The target is WD repeat-containing protein 55 (WDR55) from Arabidopsis thaliana. Its site is built from strands and loops that mix aromatic and aliphatic side chains with polar, often acidic, ones. The binder is a nanobody of 123 residues.

Target sequence: MEIDLGANAFGIDFHPSTNLVAAGLIDGHLHLYRYDSDSSLVRERKVRAHKESCRAVRFIDDGQRIVTASADCSILATDVETGAQVAHLENAHEDAVNTLINVTETTIASGDDKGCVKIWDTRQRSCSHEFNAHEDYISGMTFASDSMKLVVTSGDGTLSVCNLRTSKVQSQSEFSEDELLSVVIMKNGRKVICGTQNGTLLLYSWGFFKDCSDRFVDLAPNSVDALLKLDEDRLITGCDNGIISLVGILPNRIIQPIGSHDYPIEDLALSHDKKFLGSTAHDSMLKLWNLEEILEGSNVNSGNASGAAEDSDSDNDGMDLDNDPSKSSKGSKRKTKSKANTLNATNNFFADL

Starting nanobody sequence: DVQLVESGGGLVQPGGSLRLSCAASGFTFSKYYVSWFRQAPGKEREFIGAISRTGGSTYYAVSEKGRFTISRDNSKNTLYLQMNSLRPEDTAVYYCAAQRRWFIGYPSEYDYWGQGTLVTVSS

Modelled complex:
Amino acid sequence: MEIDLGANAFGIDFHPSTNLVAAGLIDGHLHLYRYDSDSSLVRERKVRAHKESCRAVRFIDDGQRIVTASADCSILATDVETGAQVAHLENAHEDAVNTLINVTETTIASGDDKGCVKIWDTRQRSCSHEFNAHEDYISGMTFASDSMKLVVTSGDGTLSVCNLRTSKVQSQSEFSEDELLSVVIMKNGRKVICGTQNGTLLLYSWGFFKDCSDRFVDLAPNSVDALLKLDEDRLITGCDNGIISLVGILPNRIIQPIGSHDYPIEDLALSHDKKFLGSTAHDSMLKLWNLEEILEGSNVNSGNASGAAEDSDSDNDGMDLDNDPSKSSKGSKRKTKSKANTLNATNNFFADL
Amino acid sequence: DVQLVESGGGLVQPGGSLRLSCAASGFTFSKYYVSWFRQAPGKEREFIGAISRTGGSTYYAVSEKGRFTISRDNSKNTLYLQMNSLRPEDTAVYYCAAQRRWFIGYPSEYDYWGQGTLVTVSS
Repeated sequence: MEIDLGANAFGIDFHPSTNLVAAGLIDGHLHLYRYDSDSSLVRERKVRAHKESCRAVRFIDDGQRIVTASADCSILATDVETGAQVAHLENAHEDAVNTLINVTETTIASGDDKGCVKIWDTRQRSCSHEFNAHEDYISGMTFASDSMKLVVTSGDGTLSVCNLRTSKVQSQSEFSEDELLSVVIMKNGRKVICGTQNGTLLLYSWGFFKDCSDRFVDLAPNSVDALLKLDEDRLITGCDNGIISLVGILPNRIIQPIGSHDYPIEDLALSHDKKFLGSTAHDSMLKLWNLEEILEGSNVNSGNASGAAEDSDSDNDGMDLDNDPSKSSKGSKRKTKSKANTLNATNNFFADL
Repeated sequence: DVQLVESGGGLVQPGGSLRLSCAASGFTFSKYYVSWFRQAPGKEREFIGAISRTGGSTYYAVSEKGRFTISRDNSKNTLYLQMNSLRPEDTAVYYCAAQRRWFIGYPSEYDYWGQGTLVTVSS
């Protein structure tokens, strides 16, 4: 099921317990959509959240509120039921805010265009931590709750690990020769997977972050702008060729396509029950993919993998791990950097392409 | 002093070819995604195509696919547009634009703009 948002969305997030999905748009609006299994996708609310692009969106407080971040350097909290502003941090960052993630029930992390990462207490509305490990925009973040560590990727081509218990940057990788655009933690916390501009996935072993331990190069040479963990063995990729794929990690293989847009993928999210995948792209579309139906049409779980994919992966296991990272173009997951006072782009240019 | 300077415009007959150049200075060109736009008389500025920082990925407006080729040379800080099979409706001012982030086609997402070069296609 799909809907034209009227403008490109930067970010998407699903409500943690109900059939709502939120999108943050280039024109500064926050949209809320209600969906059901009968392919109904209806806008429930439209809020003028920011003066400039709404670059990131996350549900907080068990879905009672939505936090948005913007190119205007602000972070806003909106009440889901009423649409009313409940908090506004006008100067949350010195630069455009590109990314948000949930850290704990009461904390969120934000990253900006210049490499600053901040941790916010949502009840006190205050910054509890600040990390300045990066020299370029923040592209992705993921959190390891068991160790209280935030893994951060940047357009500077490095990954950092920020320890929330000590308030210090614990580790930073060497330059990977390419931009890191997206990140997930997999294999029960043992592997960190980064998407790159050239389409390679870089696999880091937890605790050994200087260089990657493995690379997955079988994807097309298109930037991997979005990564989404499905389970400990499978992730979903969103690339700048518009293709969305289910990918297995160790053994590394493309399992199946999931869907596509005609334009680069901007963001991916899973519904609370994992029945739907939401995708946005540079085509002003929000698409919801029924993962239960798509994955039921596959025998990927019967017998635990295709013999052809397993044979290819096992042939490479005896080789030395090469820390030579791949290069690719950067996607949009790191949240766009833009001049805040530029005229809002209209969807007319994209729609008329 | 950031500058993007387009060149190579001019008068060309229908069916002809032109190669436009955009010379960049005052910023680290290789860290930017770059695009071509054009504006015909009386029309809105329209997206032509975009190229990634390394040149590994390109996107084109649907109407221009197959006739136009975008390329870049980071050692010369230059963006190129090769235009073939030109038509009178391609008459416009052509602009190059640069952005740090890959967000195609929205002028507000571009940090720097050139002044434009005129292309006229007529017999």

Numbering is sequential along each chain and follows no antibody scheme. All structures, and all verdicts on whether binding strengthens, weakens or holds, are computed rather than measured. Each trial mutates the best design so far, called the template.

The first trial puts arginine in place of Lys31 in CDR1, and tyrosine in place of both Gln99 and Trp102 in CDR3. Only Trp102 has a steady partner, target His282. Versus the template, this variant is predicted to be about as good a binder, and it is not retained. Tyr102 lies against target Phe10 and Arg55 and hydrogen-bonds to Arg55 and Asp113. However, the nanobody shifts and loses salt bridges to target Glu179 and Arg55, which may offset that gain.

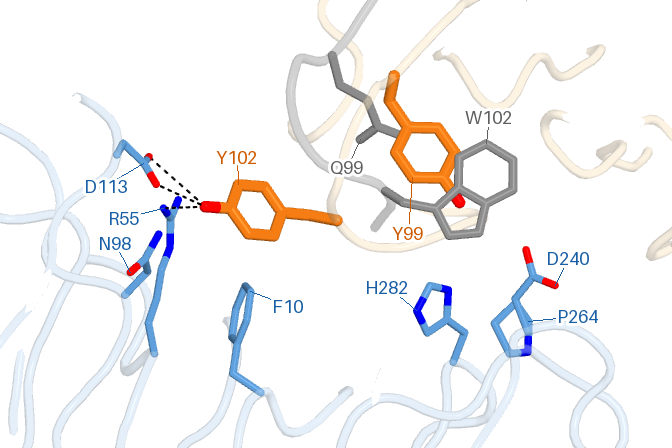
Tyrosines in place of Trp102 and Gln99, with old side chains gray, new ones orange, and target residues including Phe10, Arg55 and Asp113 blue. Here and below, any dashes link polar atoms that lie close in one sampled model; the text goes by what most predictions agree on, which may be fewer bonds.

The second trial puts tryptophan in place of both Arg100 and Ile104, and threonine in place of Glu109. Arg100 pairs with target Asp136, Ile104 contacts target Pro264 and His282, and Glu109 meets target Ile26 and Arg55. With these mutations installed, the nanobody is expected to prove a far inferior binder. It cannot be placed reliably on the target. Removing two salt bridges and crowding position 104 are both plausible causes.

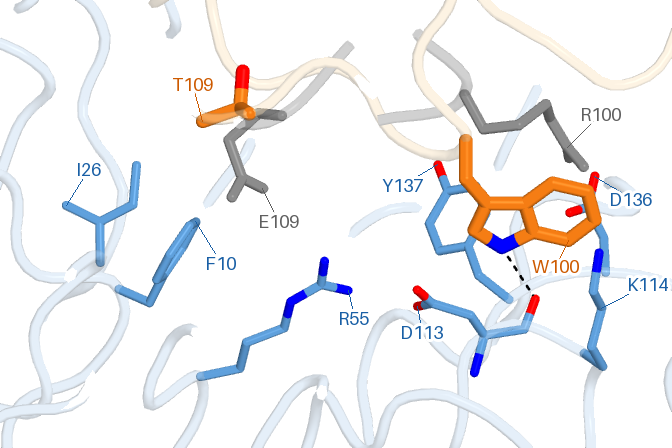
Tryptophan in place of Arg100 and threonine in place of Glu109, with target Ile26, Arg55 and Asp136.

The third trial puts histidine in place of Thr54, glycine in place of Tyr59 and tryptophan in place of Asp111. In CDR2, Thr54 grazes target Gln197, while Tyr59 rests on target Pro264 and hydrogen-bonds to the Asp240 backbone. Asp111 has no stable partner. With these mutations, the predicted affinity falls sharply. No dependable binding geometry emerges, but loss of the Tyr59 side chain is a reasonable suspect, since glycine can replace neither its ring nor its hydroxyl.

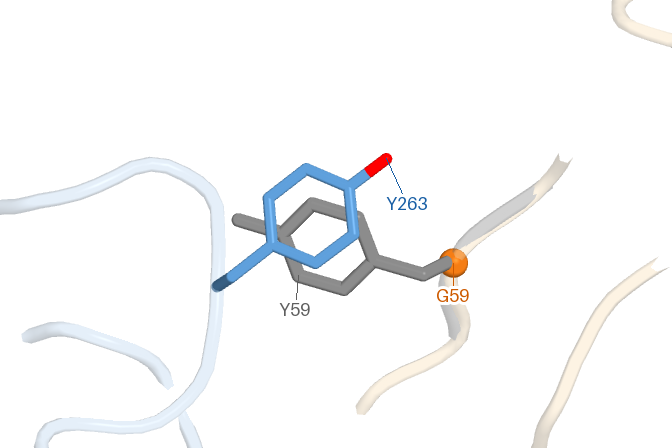
Glycine in place of Tyr59, with target Tyr263 and the old binder laid onto the new pose.

The fourth trial puts tyrosine in place of Trp102, which lies on target His282, and tryptophan in place of Tyr106, which contacts target Ile26 and Asn8 and hydrogen-bonds to the latter's backbone. The computed result is a regression from the template. The variant's placement is uncertain, so contacts cannot explain it. Because Tyr102 is tolerated in the first trial, suspicion falls on the bulkier ring at 106.

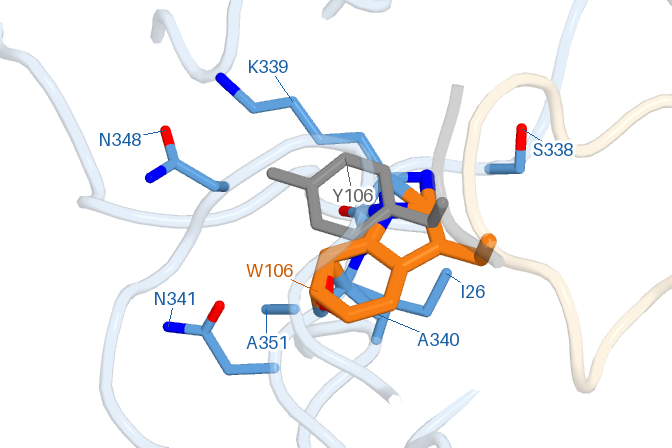
Tryptophan in place of Tyr106, with target Ile26 and C-terminal residues including Asn341 and Asn348.

The fifth trial puts tryptophan in place of Tyr33, tyrosine in place of both Trp102 and Glu109, and phenylalanine in place of Ile104. Tyr33 only brushes target Glu179 and Gln197. Trp102 and Ile104 together cover target His282 and Pro264, and Glu109 meets target Ile26 and Arg55. The modelled interaction gains strength, and this variant becomes the template.

In a shifted pose, Trp33 lies on target Asp240 and Pro264, and Phe104 on target Tyr263, Pro264 and His282. Tyr102 again engages target Phe10, Arg55 and Asp113, while Tyr109 keeps the contact with target Ile26. Binder Arg101 also no longer sits near the like charge of target Arg55. Broader aromatic packing and less repulsion may outweigh the lost salt bridges, though no single mutation can take the credit.

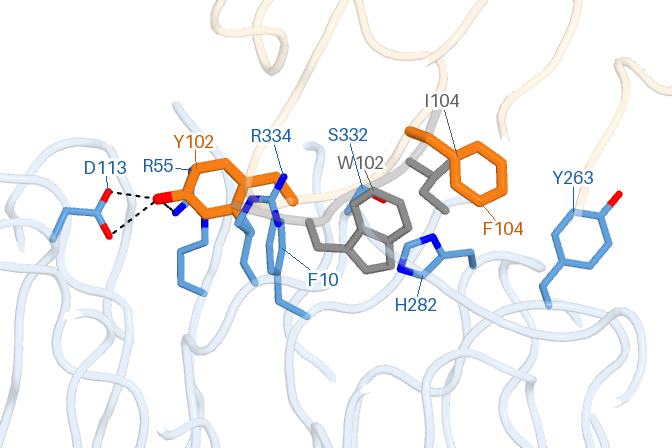
Tyrosine in place of Trp102 and phenylalanine in place of Ile104, with target Phe10, Arg55, Asp113, Tyr263 and His282.

The sixth trial puts leucine in place of Gln99, which has no lasting contact with the target. On introducing it, we see essentially steady predicted binding, and the template keeps glutamine. Leu99 finds no partner either, which probably explains the indifference, although the nanobody picks up contacts elsewhere with target Gln197, Asn198 and Asn241.

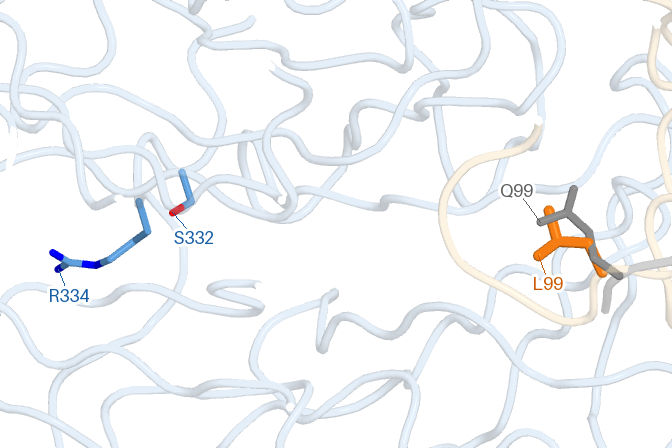
Leucine in place of Gln99, with target Ser332 and Arg334.

The seventh trial puts histidine in place of Phe104, whose ring sits against target Tyr263, Pro264 and His282. Versus the template, this variant is predicted to be the weaker binder. His104 hydrogen-bonds to target Tyr263 and, through its backbone, Asn8, but leaves Pro264 and His282. The nanobody moves, and its Arg101 loses hold of target Asp113 and Tyr137. This isolated mutation suggests that nonpolar packing here is worth more than the new polar bonds.

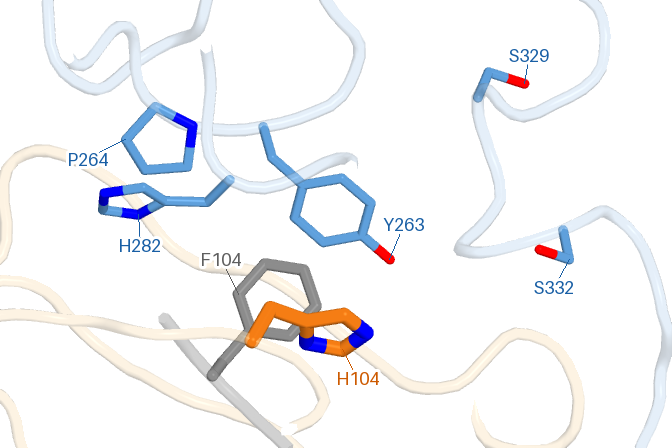
Histidine in place of Phe104, with target Tyr263, Pro264 and His282.

The eighth trial puts aspartate in place of Val62, a framework residue without a steady partner, and leucine in place of Phe104, on the target's Tyr263, Pro264 and His282 patch. With both installed, the nanobody is expected to prove a superior binder, and it becomes the template. The pose adjusts, and Leu104 rests on target Pro264 and restores a backbone hydrogen bond to His282, perhaps because a smaller side chain lets the loop settle. Asp62 reaches target Asn344 and may contribute too, although that polar C-terminal tail is likely to be flexible.

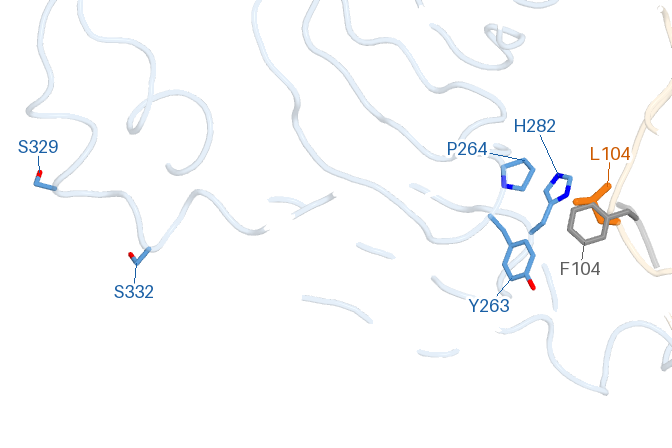
Leucine in place of Phe104, with target Tyr263, Pro264 and His282.

The ninth trial puts asparagine in place of Ser30, which lacks a regular contact, and valine in place of Leu104, which engages target Pro264 and His282. With this pair, the computed affinity drops steeply. Val104 meets target Ile26 instead, and the Asn30 backbone bonds to target Gln197. In the altered pose, binder Arg53 swaps acidic partners and Thr54 loses its bond to target Pro221. Valine may be too short to hold the loop against Pro264, but its effect is not separated from that of Asn30.

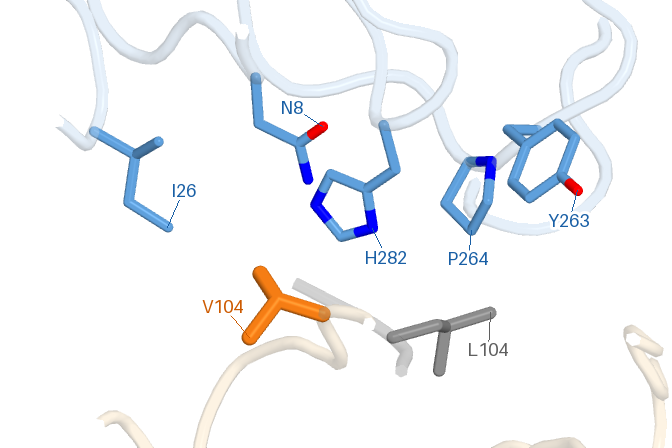
Valine in place of Leu104, with target Ile26, Pro264 and His282.

The tenth trial puts leucine in place of Thr58, which skims target Asn341, and histidine in place of Leu104, the partner of target Pro264 and His282. The prediction is a step back from the template. Leu58 makes no stable contact, and His104 again turns to target Asn8 and Tyr263 as the nanobody shifts. The resemblance to the seventh trial points to histidine as the main cause.

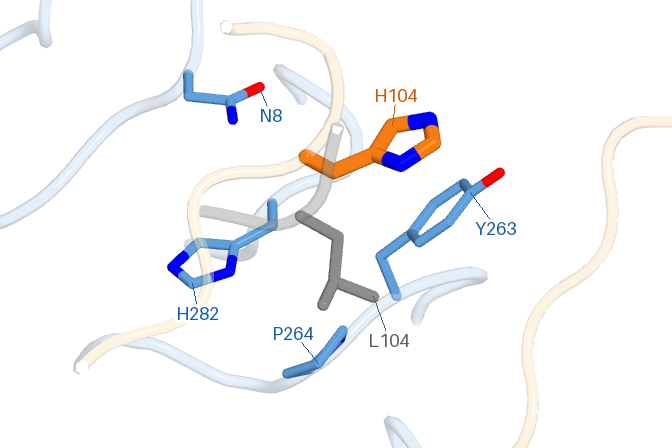
Histidine in place of Leu104, with target Asn8, Tyr263, Pro264 and His282.

The eleventh trial puts valine in place of Thr54 and leucine in place of Phe103. Thr54 touches target Pro221 and hydrogen-bonds to its backbone, while Phe103 nestles among target Asn8, Phe10, Ile26, Glu266 and His282. The modelled interaction loses a great deal of strength against the template. Val54 still touches Pro221 but has no hydroxyl to bond with it. Leu103 reaches only Phe10 and Ile26, and neighbouring Tyr102 releases target Arg55. An underfilled pocket and a missing hydrogen bond probably outweigh new contacts with the target's tail.

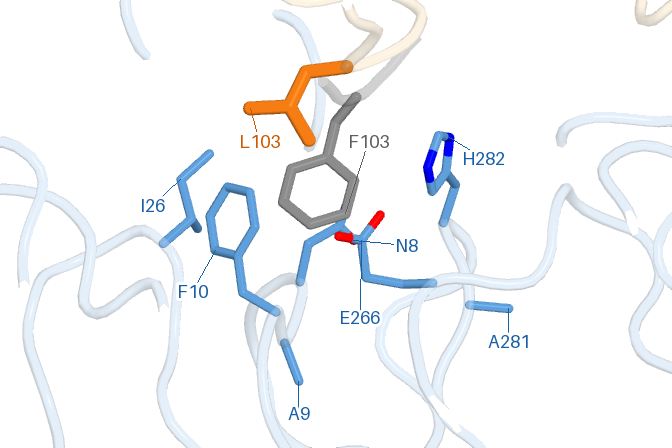
Leucine in place of Phe103, with target Asn8, Phe10, Ile26, Glu266 and His282.

The twelfth trial puts isoleucine in place of Leu104, which contacts target Pro264 and His282, and glutamate in place of Ser108, which hydrogen-bonds to target Asp352. On introducing them, we see slightly tighter predicted binding, and both enter the template. In a shifted pose, Ile104 keeps the backbone bond and extends its packing to target Tyr263 and His282, whereas Glu108 has no steady partner. Isoleucine's shape may fit a little better, though the two mutations are not tested separately.

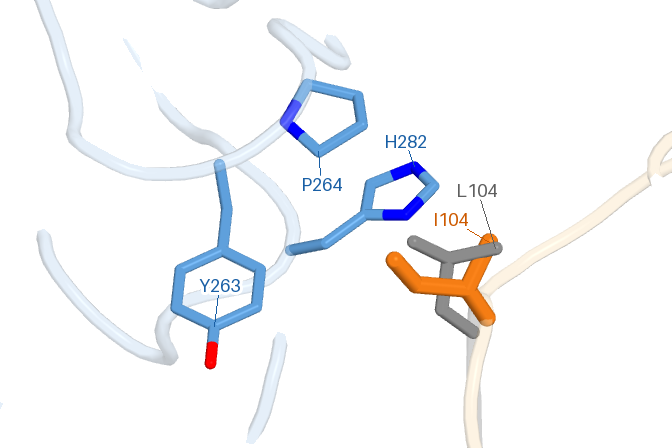
Isoleucine in place of Leu104, with target Tyr263, Pro264 and His282.

The thirteenth trial puts asparagine in place of Trp33, which covers target Asp240 and Pro264. Versus the template, this variant is expected to be the weaker binder. Asn33 makes no lasting contact, and binder Tyr59 slips off target Tyr263. The large indole appears to span a gap that a short amide cannot, and a new salt bridge from binder Lys31 to target Asp178 does not compensate.

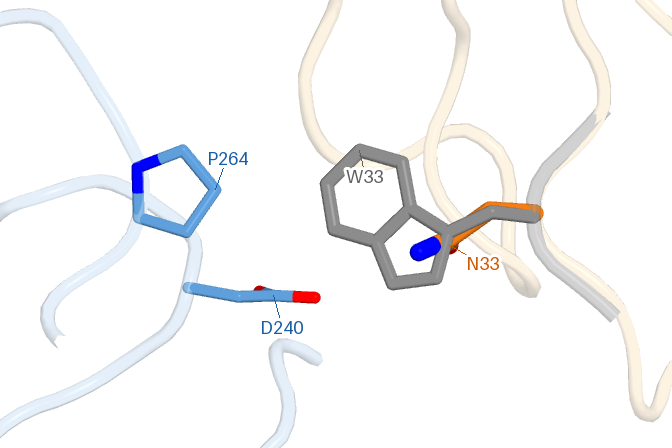
Asparagine in place of Trp33, with target Asp240 and Pro264.

The fourteenth trial puts asparagine in place of Ser57, which bonds to target Asn222 and touches Asn241, and leucine in place of Tyr109, which leans on target Ile26. With these installed, the nanobody is predicted to prove an inferior binder. Asn57 keeps serine's contacts and adds a hydrogen bond to target Asp240, but Leu109 scarcely reaches Ile26. That lost packing is the likelier cause.

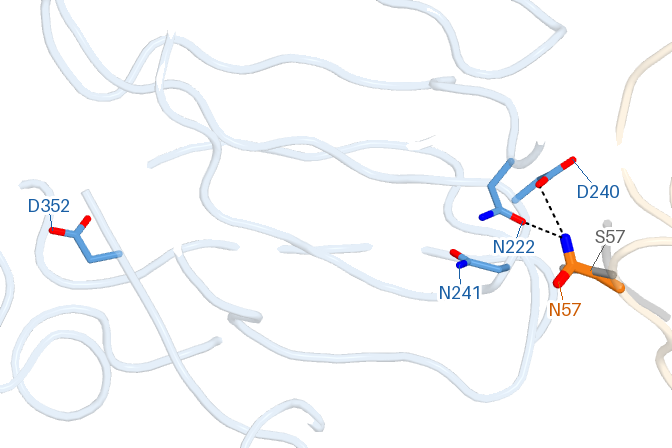
Asparagine in place of Ser57, with target Asn222, Asp240 and Asn241.

The best design is the product of the twelfth trial, with a confidently modelled interface and far better predicted binding than the start. It carries Trp33, Asp62, Tyr102, Glu108 and Tyr109, while position 104 has returned to isoleucine.

Final nanobody sequence: DVQLVESGGGLVQPGGSLRLSCAASGFTFSKYWVSWFRQAPGKEREFIGAISRTGGSTYYADSEKGRFTISRDNSKNTLYLQMNSLRPEDTAVYYCAAQRRYFIGYPEYYDYWGQGTLVTVSS

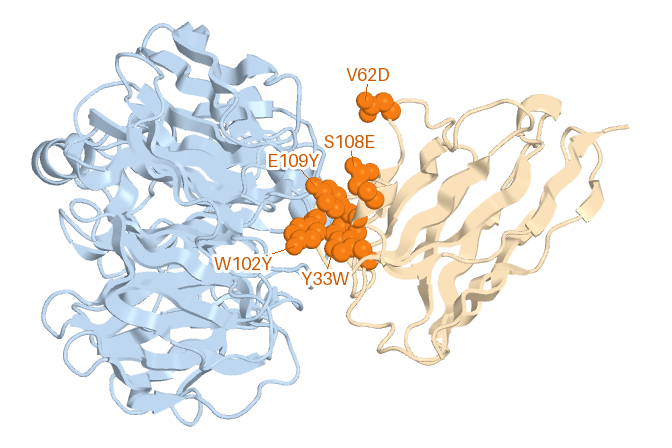
The whole final complex, with the target pale blue, the binder pale orange and side chains that differ from the start as orange spheres.

Against WDR55, the predictions favor a CDR3 with a nonpolar centre and basic residues beside it. Binder Phe103 fills the pocket around target Phe10, Ile26 and His282, and Tyr102 combines ring packing with hydrogen bonds to target Arg55 and Asp113. Position 104 does best with isoleucine or leucine against target Pro264 and a backbone bond to His282. Arg100 and Arg101 pair with target Asp136, Glu179 and Asp113, while tyrosines at 106 and 109 cover target Ile26. Outside CDR3, the predictions favor large aromatics at 33 and 59 against target Asp240 and Pro264, and a hydroxyl at 54 for the backbone of target Pro221.

They most clearly disfavor histidine at 104 and asparagine at 33. Combined mutations also argue against valine or tryptophan at 104, tryptophan at 100 or 106, glycine at 59, and leucine at 103 or 109. Added polar bonds or contacts with the target's tail do not appear to repay a loss of central packing.